# Designing a minibinder for a Bacillus 5' nucleotidase

The target is an NT5C-type 5' nucleotidase from Bacillus, or possibly one domain of it. The binding site consists of a stretch of helix and several neighbouring loops.

Target sequence: MNIGLDIDGTLTKLDRVLEVFNRECKNELTLEDIQYYDLHKCYGVSKDIEKNVWVQYGDYIVKNAVPIKNLRVIVEKFRDISNKIILITSRPKTQREITEAWLKENGVKYDELVFATRDKCFYVPKYNLNVLVDDNPAELMALRNSPFRSVCEGWIIDQPYNKGCYADKRIMFFDDGTMVNILGAQSGRVRG

The 63-residue starting binder: MADNEFYAYQYPKDDPYDYLVDKNGKTERVPRGTVNDGTDYEILELVEKGEDDMRVLKVRKKN

Computed backbone of the complex, before any changes:
């Protein structure tokens, strides 16, 4: 089984994103306030303002990204269930060196690092992906609408901005390095 | 899509393969250029063209 694994919002926390956008947009949003993947919608600013923040501070955000707790343990759990880990990121290719440095500094072991210029499901054939793991609901929607929906599962990393996203698994990470599929309940109902 | 039809995924030009995806989403690799040389496959449609030379073609395997 080959796993396509996202970086930002999956292996990283949003701390640096919130720090930068709160400062630049003069707001004090918390993670729970991030109800849309598109930050301009969360902050009530134009797409151009969001784009300019990414242009100006994107390298800082990436270089100083805060890893999820017990990142190495969580990555090893993905490695234990896989033949290959393909890191697939929407970061611009110009951030390859700082991305590789961050991965090395944090002890993340992987087989390939891909800078996607298309929907990530377009890389399913090249890497024989059986699972695509991402926090971005658009990536999982693209997978479901692709020819690959029968050969590649979409696993969503649970975040405030993706609660309505259909996924084959919804993954929650805990600080002790456990990960849990919270869609695993049989009976298909809400309970206490 | 018919049993002899595929989506051919062609990644940027340093990739050594054409990737043939069948109706079930299963992929087979053939040497790069196999689709475009016209010997074994007929190009039916350019389904999508990416900004970095990535292409998706609908093709039919010849007899």
């Amino acid at each position: 089984m080959n796993i396509g694994l996202d970086i930002d919002g999956t292996l990283t926390k949003l701390d640096r994103v919130l720090e930068v956008f709160n400062r630049e947009c003069k707001n004090e949003l918390t993670l729970e306030d991030i109800q849309y993947y598109d930050l301009h919608k969360c902050y009530g600013v134009s797409k151009d303002i969001e784009k300019n923040v990414w242009v100006q501070y994107g390298d800082y955000i990436v270089k100083n990204a805060v890893p999820i707790k017990n990142l190495r343990v969580i990555v090893e759990k993905f490695r234990d269930i896989s033949n290959k880990i393909i890191l697939i990121t929407s970061r611009p290719k110009t951030q390859r060196e700082i991305t590789e440095a961050w991965l090395k500094e944090n002890g993340v072991k992987y087989d390939e690092l891909v800078f996607a210029t298309r929907d990530k499901c377009f890389y399913v054939p090249k890497y024989n992906l059986n699972v695509l793991v991402d926090d971005n609901p658009a990536e999982l929607m693209a997978l479901r609408n692709s020819p690959f929906r029968s050969v590649c599962e979409g696993w969503i990393i649970d975040q405030p901005y993706n609660k309505g996203c259909y996924a084959d698994k919804r993954i929650m990470f805990f600080d002790d390095g456990t990960m849990v599929n919270i869609l695993g309940a049989q009976s298909g109902r809400v309970r206490g | 899509m018919a049993d002899n039809e595929f989506y051919a995924y062609q990644y940027p030009k340093d990739d050594p393969y054409d990737y043939l995806v069948d109706k079930n989403g299963k992929t087979e690799r053939v040497p790069r250029g196999t689709v475009n040389d016209g010997t074994d496959y007929e190009i039916l449609e350019l389904v999508e063209k990416g900004e970095d030379d990535m292409r998706v073609l609908k093709v039919r395997k010849k007899n």

The target's helix presents F122, Y123, P125 and K126, while its loops supply K93, T117, R118, P147, F148, S150 and V151. All structures and outcomes described here are computed rather than measured, with each prediction judged where the two proteins meet.

Each step makes one or more substitutions in the binder and is compared with the reference, the best design up to that point. The starting binder is the first reference.

## Step 1: D52->L

The binder's D52 lies in a loop and forms a hydrogen bond with the target's T117. What happens when leucine takes its place?

Predicted affinity is essentially unchanged, and the reference stays. L52 cannot make the hydrogen bond and finds no lasting contact of its own, which suggests that this bond contributes little in the starting design.

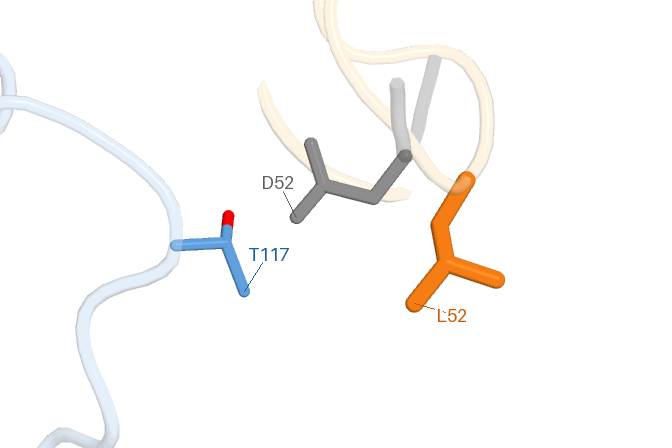
D52->L near the target's T117, with the old side chain in gray, the new one in orange and target residues in blue. Each close-up shows one of several predicted models, with close polar atoms joined by dashes; only those that persist from model to model count as bonds in the text.

## Step 2: V21->W

On the binder's second strand, V21 rests against the target's P125 and F148. How does tryptophan fare here?

The variant is less likely to bind, by the model, and is set aside. Its placement on the target becomes uncertain. Both side chains are hydrophobic, so size is the likely problem: the space beside P125 and F148 may fit valine but not a double ring.

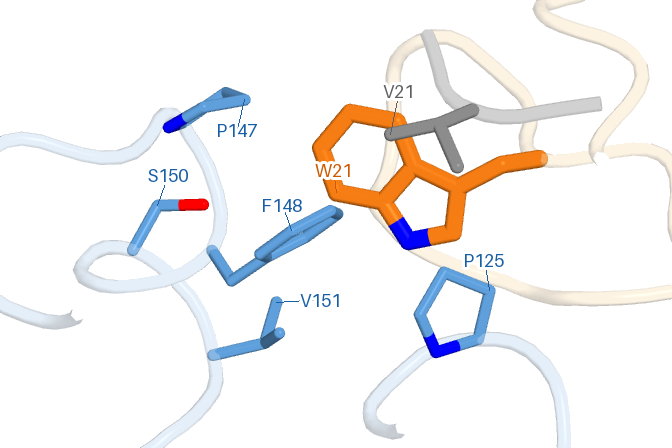
V21->W with the target's P125, P147, F148, S150 and V151.

## Step 3: E48->I

E48, on the binder's fourth strand, forms a salt bridge with the target's R118 and lies against both R118 and F122. What does isoleucine do in this position?

Predicted affinity falls sharply, so E48 stays. The model no longer settles on a reliable complex. Isoleucine could offer F122 a nonpolar surface, but it cannot pair with arginine, and the missing negative charge probably matters more.

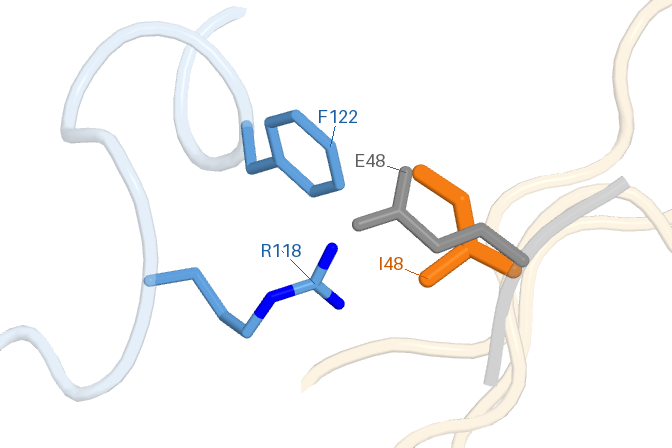
E48->I laid onto the earlier design's pose, beside the target's R118 and F122.

## Step 4: Y9->H

From the binder's first strand, Y9 touches the target's F122, P125 and F148. What follows from exchanging its ring for that of histidine?

The predicted effect is negative, and the substitution is dropped. No dependable binding arrangement emerges. Histidine is smaller and more polar than tyrosine, so it probably covers this hydrophobic patch less well.

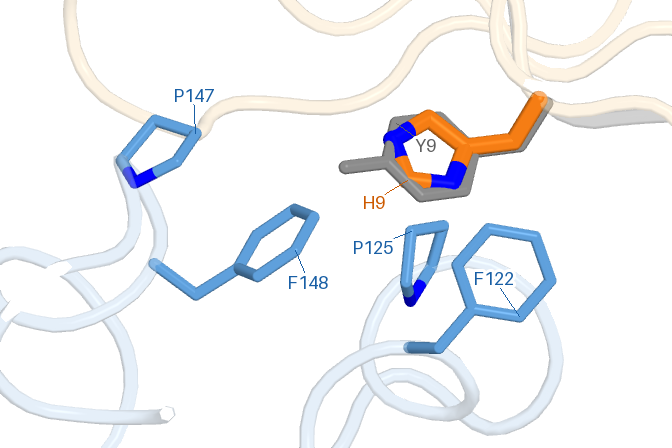
Y9->H among the target's F122, P125, P147 and F148.

## Step 5: Y11->A

The binder's loop residue Y11 hydrogen-bonds to the target's backbone at F122 and K126, and also leans on K126. How does the design respond to alanine?

The substitution is predicted to diminish binding greatly and is not kept. The binder's position is now poorly defined. A methyl group offers neither tyrosine's broad ring nor its hydroxyl, so the binder likely loses an anchor on the helix.

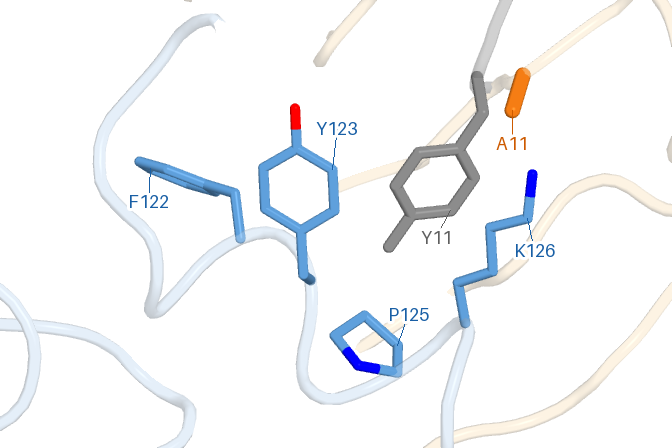
Y11->A facing the target's F122, Y123, P125 and K126.

## Step 6: G25->P

G25 sits in a binder loop and only grazes the target's P147, F148 and V151. What is the effect of proline?

Predicted affinity rises, and this variant becomes the reference. P25 nestles against F148 and V151, while the backbone hydrogen bond from the binder's N24 to the target's S150 disappears. The new hydrophobic contact apparently outweighs that loss. Proline may also stiffen the loop, reducing the cost of holding it in place.

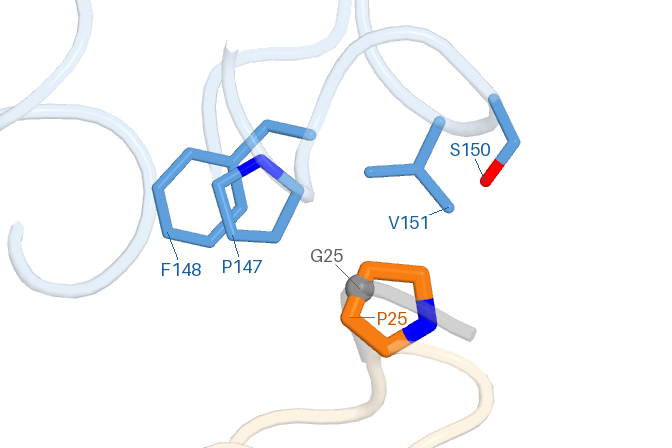
G25->P next to the target's P147, F148, S150 and V151.

## Step 7: D15->Y + Y19->W + M54->Y

In the binder, loop residue D15 forms a salt bridge with the target's K126, and Y19 on the second strand contacts P125 and K126. M54, in another loop, touches R118 and F122. What comes of placing larger aromatic side chains at all three?

The variant is far less likely to bind, by the model, and the reference stands. It cannot be placed on the target with any certainty. Losing the charge pair with K126 could be responsible, as could crowding by the new rings, but the combined change cannot separate these causes.

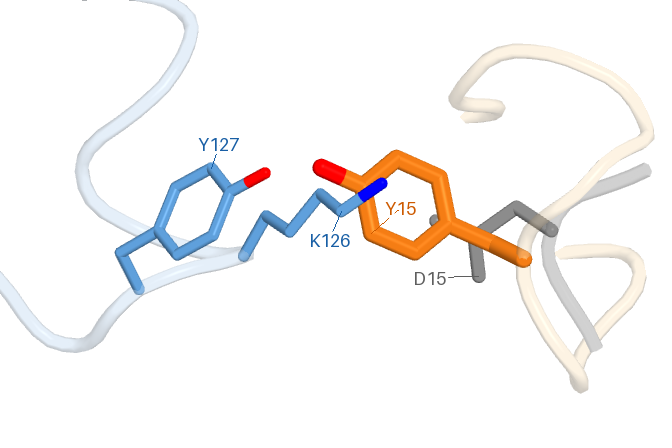
D15->Y laid onto the earlier design's pose, near the target's K126 and Y127.

## Step 8: Y19->Q + V21->A + E48->K

The binder's Y19 and V21 flank the target's P125, also reaching K126 and F148 respectively, while E48 pairs with R118 and touches F122. How do glutamine, alanine and lysine perform in these places?

Predicted affinity is much lower, and none of the three is retained. The model yields no convincing complex. Glutamine and alanine offer P125 less hydrophobic surface, and lysine brings a positive charge toward R118. Repulsion there would fit the isoleucine result at position 48, though any of the three may contribute.

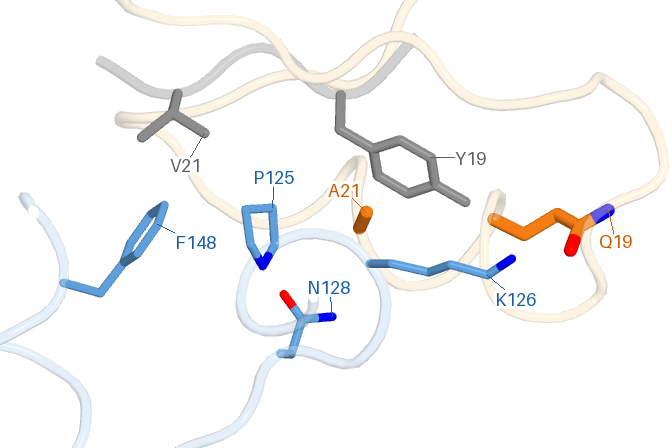
V21->A + Y19->Q laid onto the earlier design's pose, with the target's P125, K126, N128 and F148.

## Step 9: Y19->N + N24->Q + D52->N

Here the binder's Y19 lies against the target's P125 and K126, N24 brushes S150 and V151, and D52 now forms a salt bridge with K93. What happens with asparagine at 19 and 52 and glutamine at 24?

The predicted effect is strongly negative, so the reference is unchanged. How the variant would sit on the target is unclear. Position 19 is a reasonable suspect, since N24 makes little contact and D52 gave up its charge harmlessly in the starting design. Tryptophan, glutamine and asparagine at 19 all accompany large predicted losses, but none is tested alone.

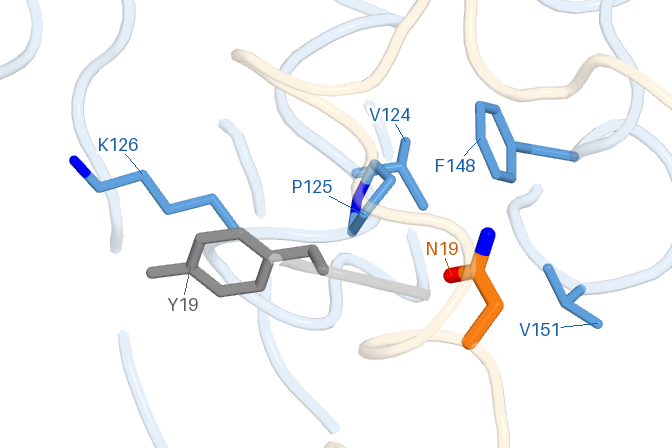
Y19->N laid onto the earlier design's pose, with the target's V124, P125, K126, F148 and V151.

## Step 10: Y11->W

The binder's Y11 keeps its hydrogen bonding to the backbone of the target's F122 and K126, and its ring now touches F122, Y123 and K126. What does tryptophan make of this spot?

Predicted affinity falls steeply, and tyrosine stays. The model finds no trustworthy fit. With alanine also unfavourable, the position seems to need tyrosine's particular shape and hydrogen-bonding geometry, which a larger aromatic ring does not reproduce.

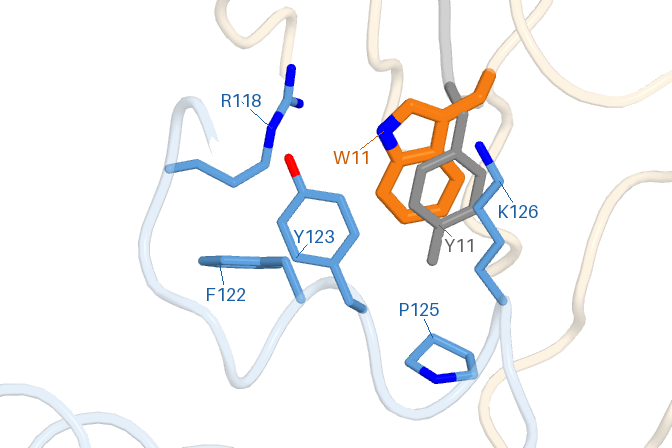
Y11->W with the target's R118, F122, Y123, P125 and K126.

## Step 11: P12->E

P12, in the same binder loop as Y11, has no consistent contact with the target. What changes when it becomes glutamate?

The substitution is predicted to boost binding greatly, and it joins P25 in the new reference. E12 forms a salt bridge with the target's K126, which also pairs with the binder's D15. Glutamate's reach and charge probably let a previously idle position help hold this lysine. Removing proline may also give the loop room to adjust.

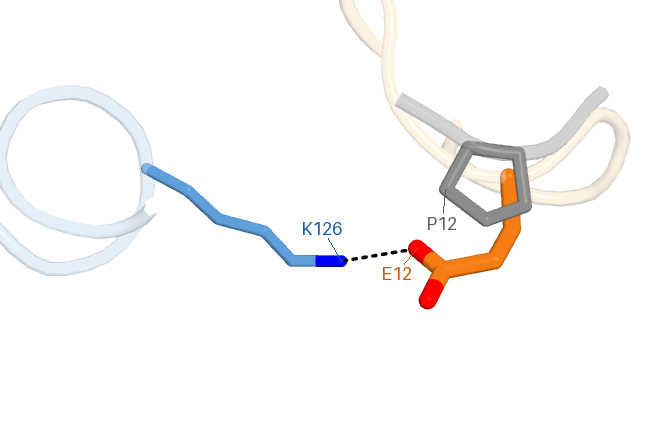
P12->E beside the target's K126.

## Step 12: D15->N + E48->F + G50->P

The binder's D15 and E48 form salt bridges with the target's K126 and R118 respectively, and loop residue G50 lightly touches R118. What results from asparagine, phenylalanine and proline at these positions?

By the model, binding becomes much less likely, and the variant is discarded. Its orientation on the target is unresolved. Neutralizing both acids removes their salt bridges, a plausible cause given the result for E48->I alone. Proline could also distort the loop, so the loss cannot be assigned to one substitution.

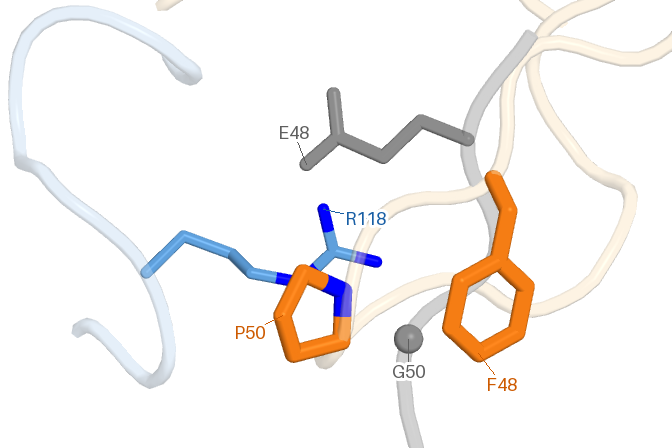
E48->F + G50->P laid onto the earlier design's pose, near the target's R118.

## Step 13: R29->E

On the binder's third strand, R29 donates a hydrogen bond to the backbone of the target's K126. How does reversing its charge affect the design?

Predicted affinity is far lower, so R29 is kept. No well-defined complex is predicted. Glutamate cannot donate to a backbone carbonyl and may be repelled by it. It also adds negative charge to a region where the binder already places E12 and D15, so the cost may go beyond the lost bond.

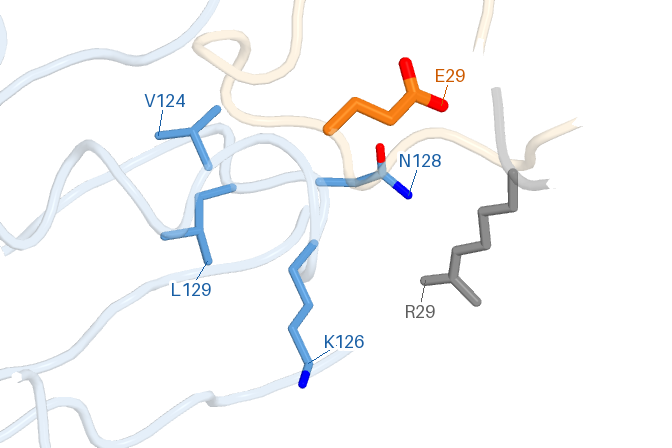
R29->E laid onto the earlier design's pose, with the target's V124, K126, N128 and L129.

## Step 14: N36->S + T39->S + E48->D

The binder's loop residues N36 and T39 make no regular contact with the target, while E48 pairs with R118. What do two serines and an aspartate bring?

The predicted effect is positive, and all three substitutions pass into the reference. D48 preserves the salt bridge with R118, and neither serine engages the target steadily. The shorter acid may position R118 better, but the contacts do not explain the gain or single out a substitution.

The binder's R29 also loses its hydrogen bond to K126. That bond is therefore probably dispensable, which points to the introduced charge as the problem in step 13.

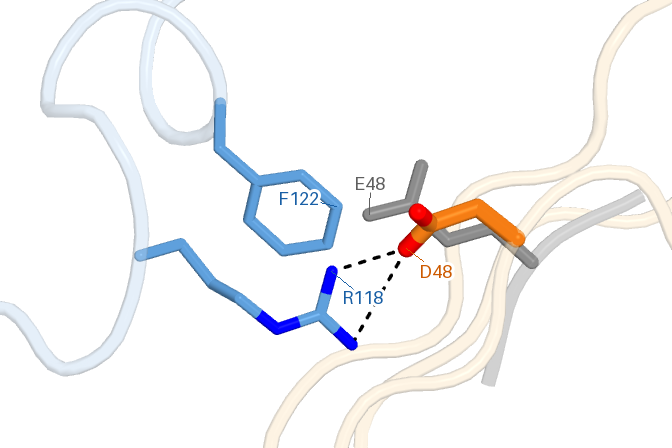
E48->D with the target's R118 and F122.

## Step 15: D15->G + D52->S + R55->F

The binder's D15 pairs with the target's K126. D52 now hydrogen-bonds to T117 and lies against R118, forming a salt bridge with it, while R55 on the fifth strand only skims R118. How does the design fare with glycine, serine and phenylalanine?

This combination is predicted to diminish binding severely and is not carried forward. The model cannot place the binder reliably. Both K126 and R118 lose an acidic partner, which may explain the result. D52 could matter more now that it pairs with R118, although the effects of the three substitutions cannot be separated.

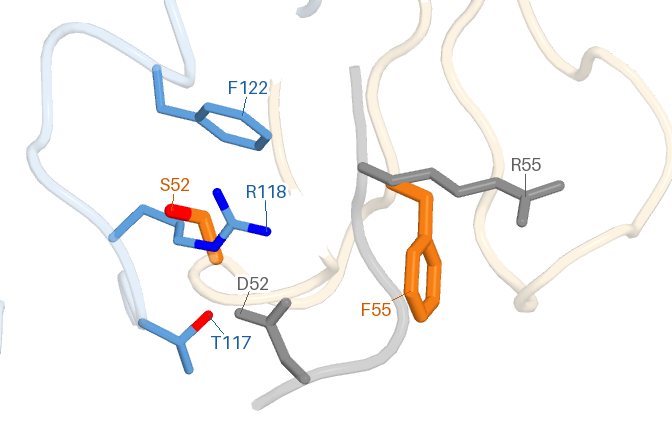
D52->S + R55->F laid onto the earlier design's pose, beside the target's T117, R118 and F122.

## Step 16: D53->G

D53 lies in a binder loop and has no persistent contact with the target. What happens when glycine replaces it?

Predicted affinity falls, and the reference keeps D53. G53 makes no steady contact either, but elsewhere the binder's Y9 and Y19 lose touch with the target's P125, and E12 loses its salt bridge with K126. The effect seems indirect: a more flexible loop may shift how the whole binder sits.

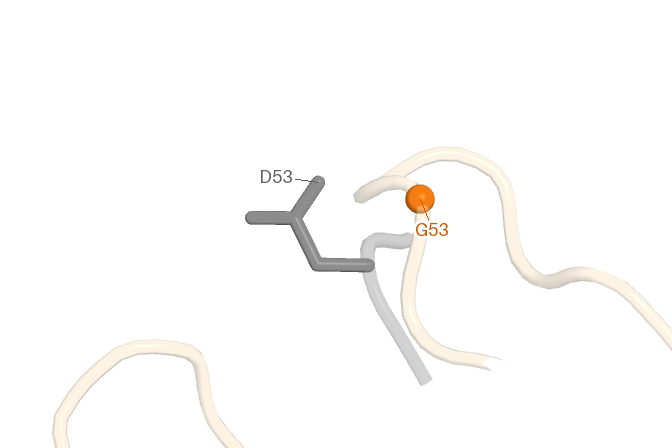
Close-up of D53->G, with no target residue near enough to be drawn.

## The final design

The best design overall comes from step 14 and carries P12->E + G25->P + N36->S + T39->S + E48->D. Its predicted affinity is far higher than that of the starting binder, and its interface is modelled with confidence.

Final sequence: MADNEFYAYQYEKDDPYDYLVDKNPKTERVPRGTVSDGSDYEILELVDKGEDDMRVLKVRKKN

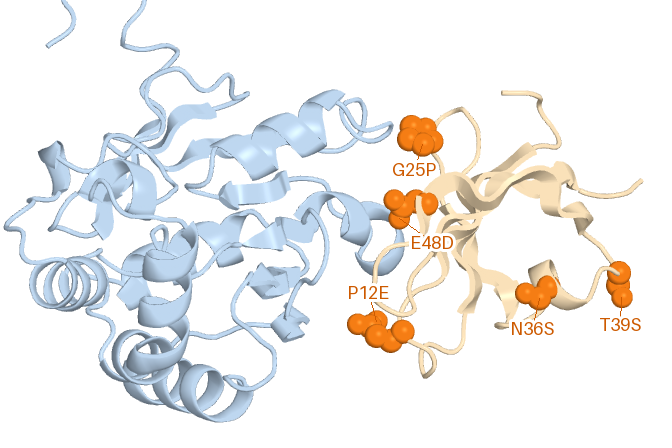
The whole final complex, with the target in pale blue, the binder in pale orange and the side chains that differ from the start as orange spheres.

## What this target wants from a binder

The predictions favor a close-fitting hydrophobic surface over the target's F122, P125, F148 and V151. The binder provides it through Y9, Y19, V21 and P25, supported by T27, M54 and V56. Tyrosine is preferred at 9, a compact valine at 21 and proline over glycine at 25. Position 11 appears to need tyrosine, which both covers the helix and hydrogen-bonds to its backbone.

They also favor acids facing the target's basic residues: E12 and D15 for K126, and D48 and D52 for R118. The evidence is clearest at 12 and at 48, where either glutamate or aspartate serves. D15 and Y19 are only changed alongside other residues, and D52 is replaceable in the starting design.

The changes to avoid, by the model, are tryptophan at 11 or 21, alanine at 11, histidine at 9, loss of the acid at 48 and glutamate at 29. Glycine at 53 is also disfavored, a reminder that a residue can support the predicted interface without touching the target.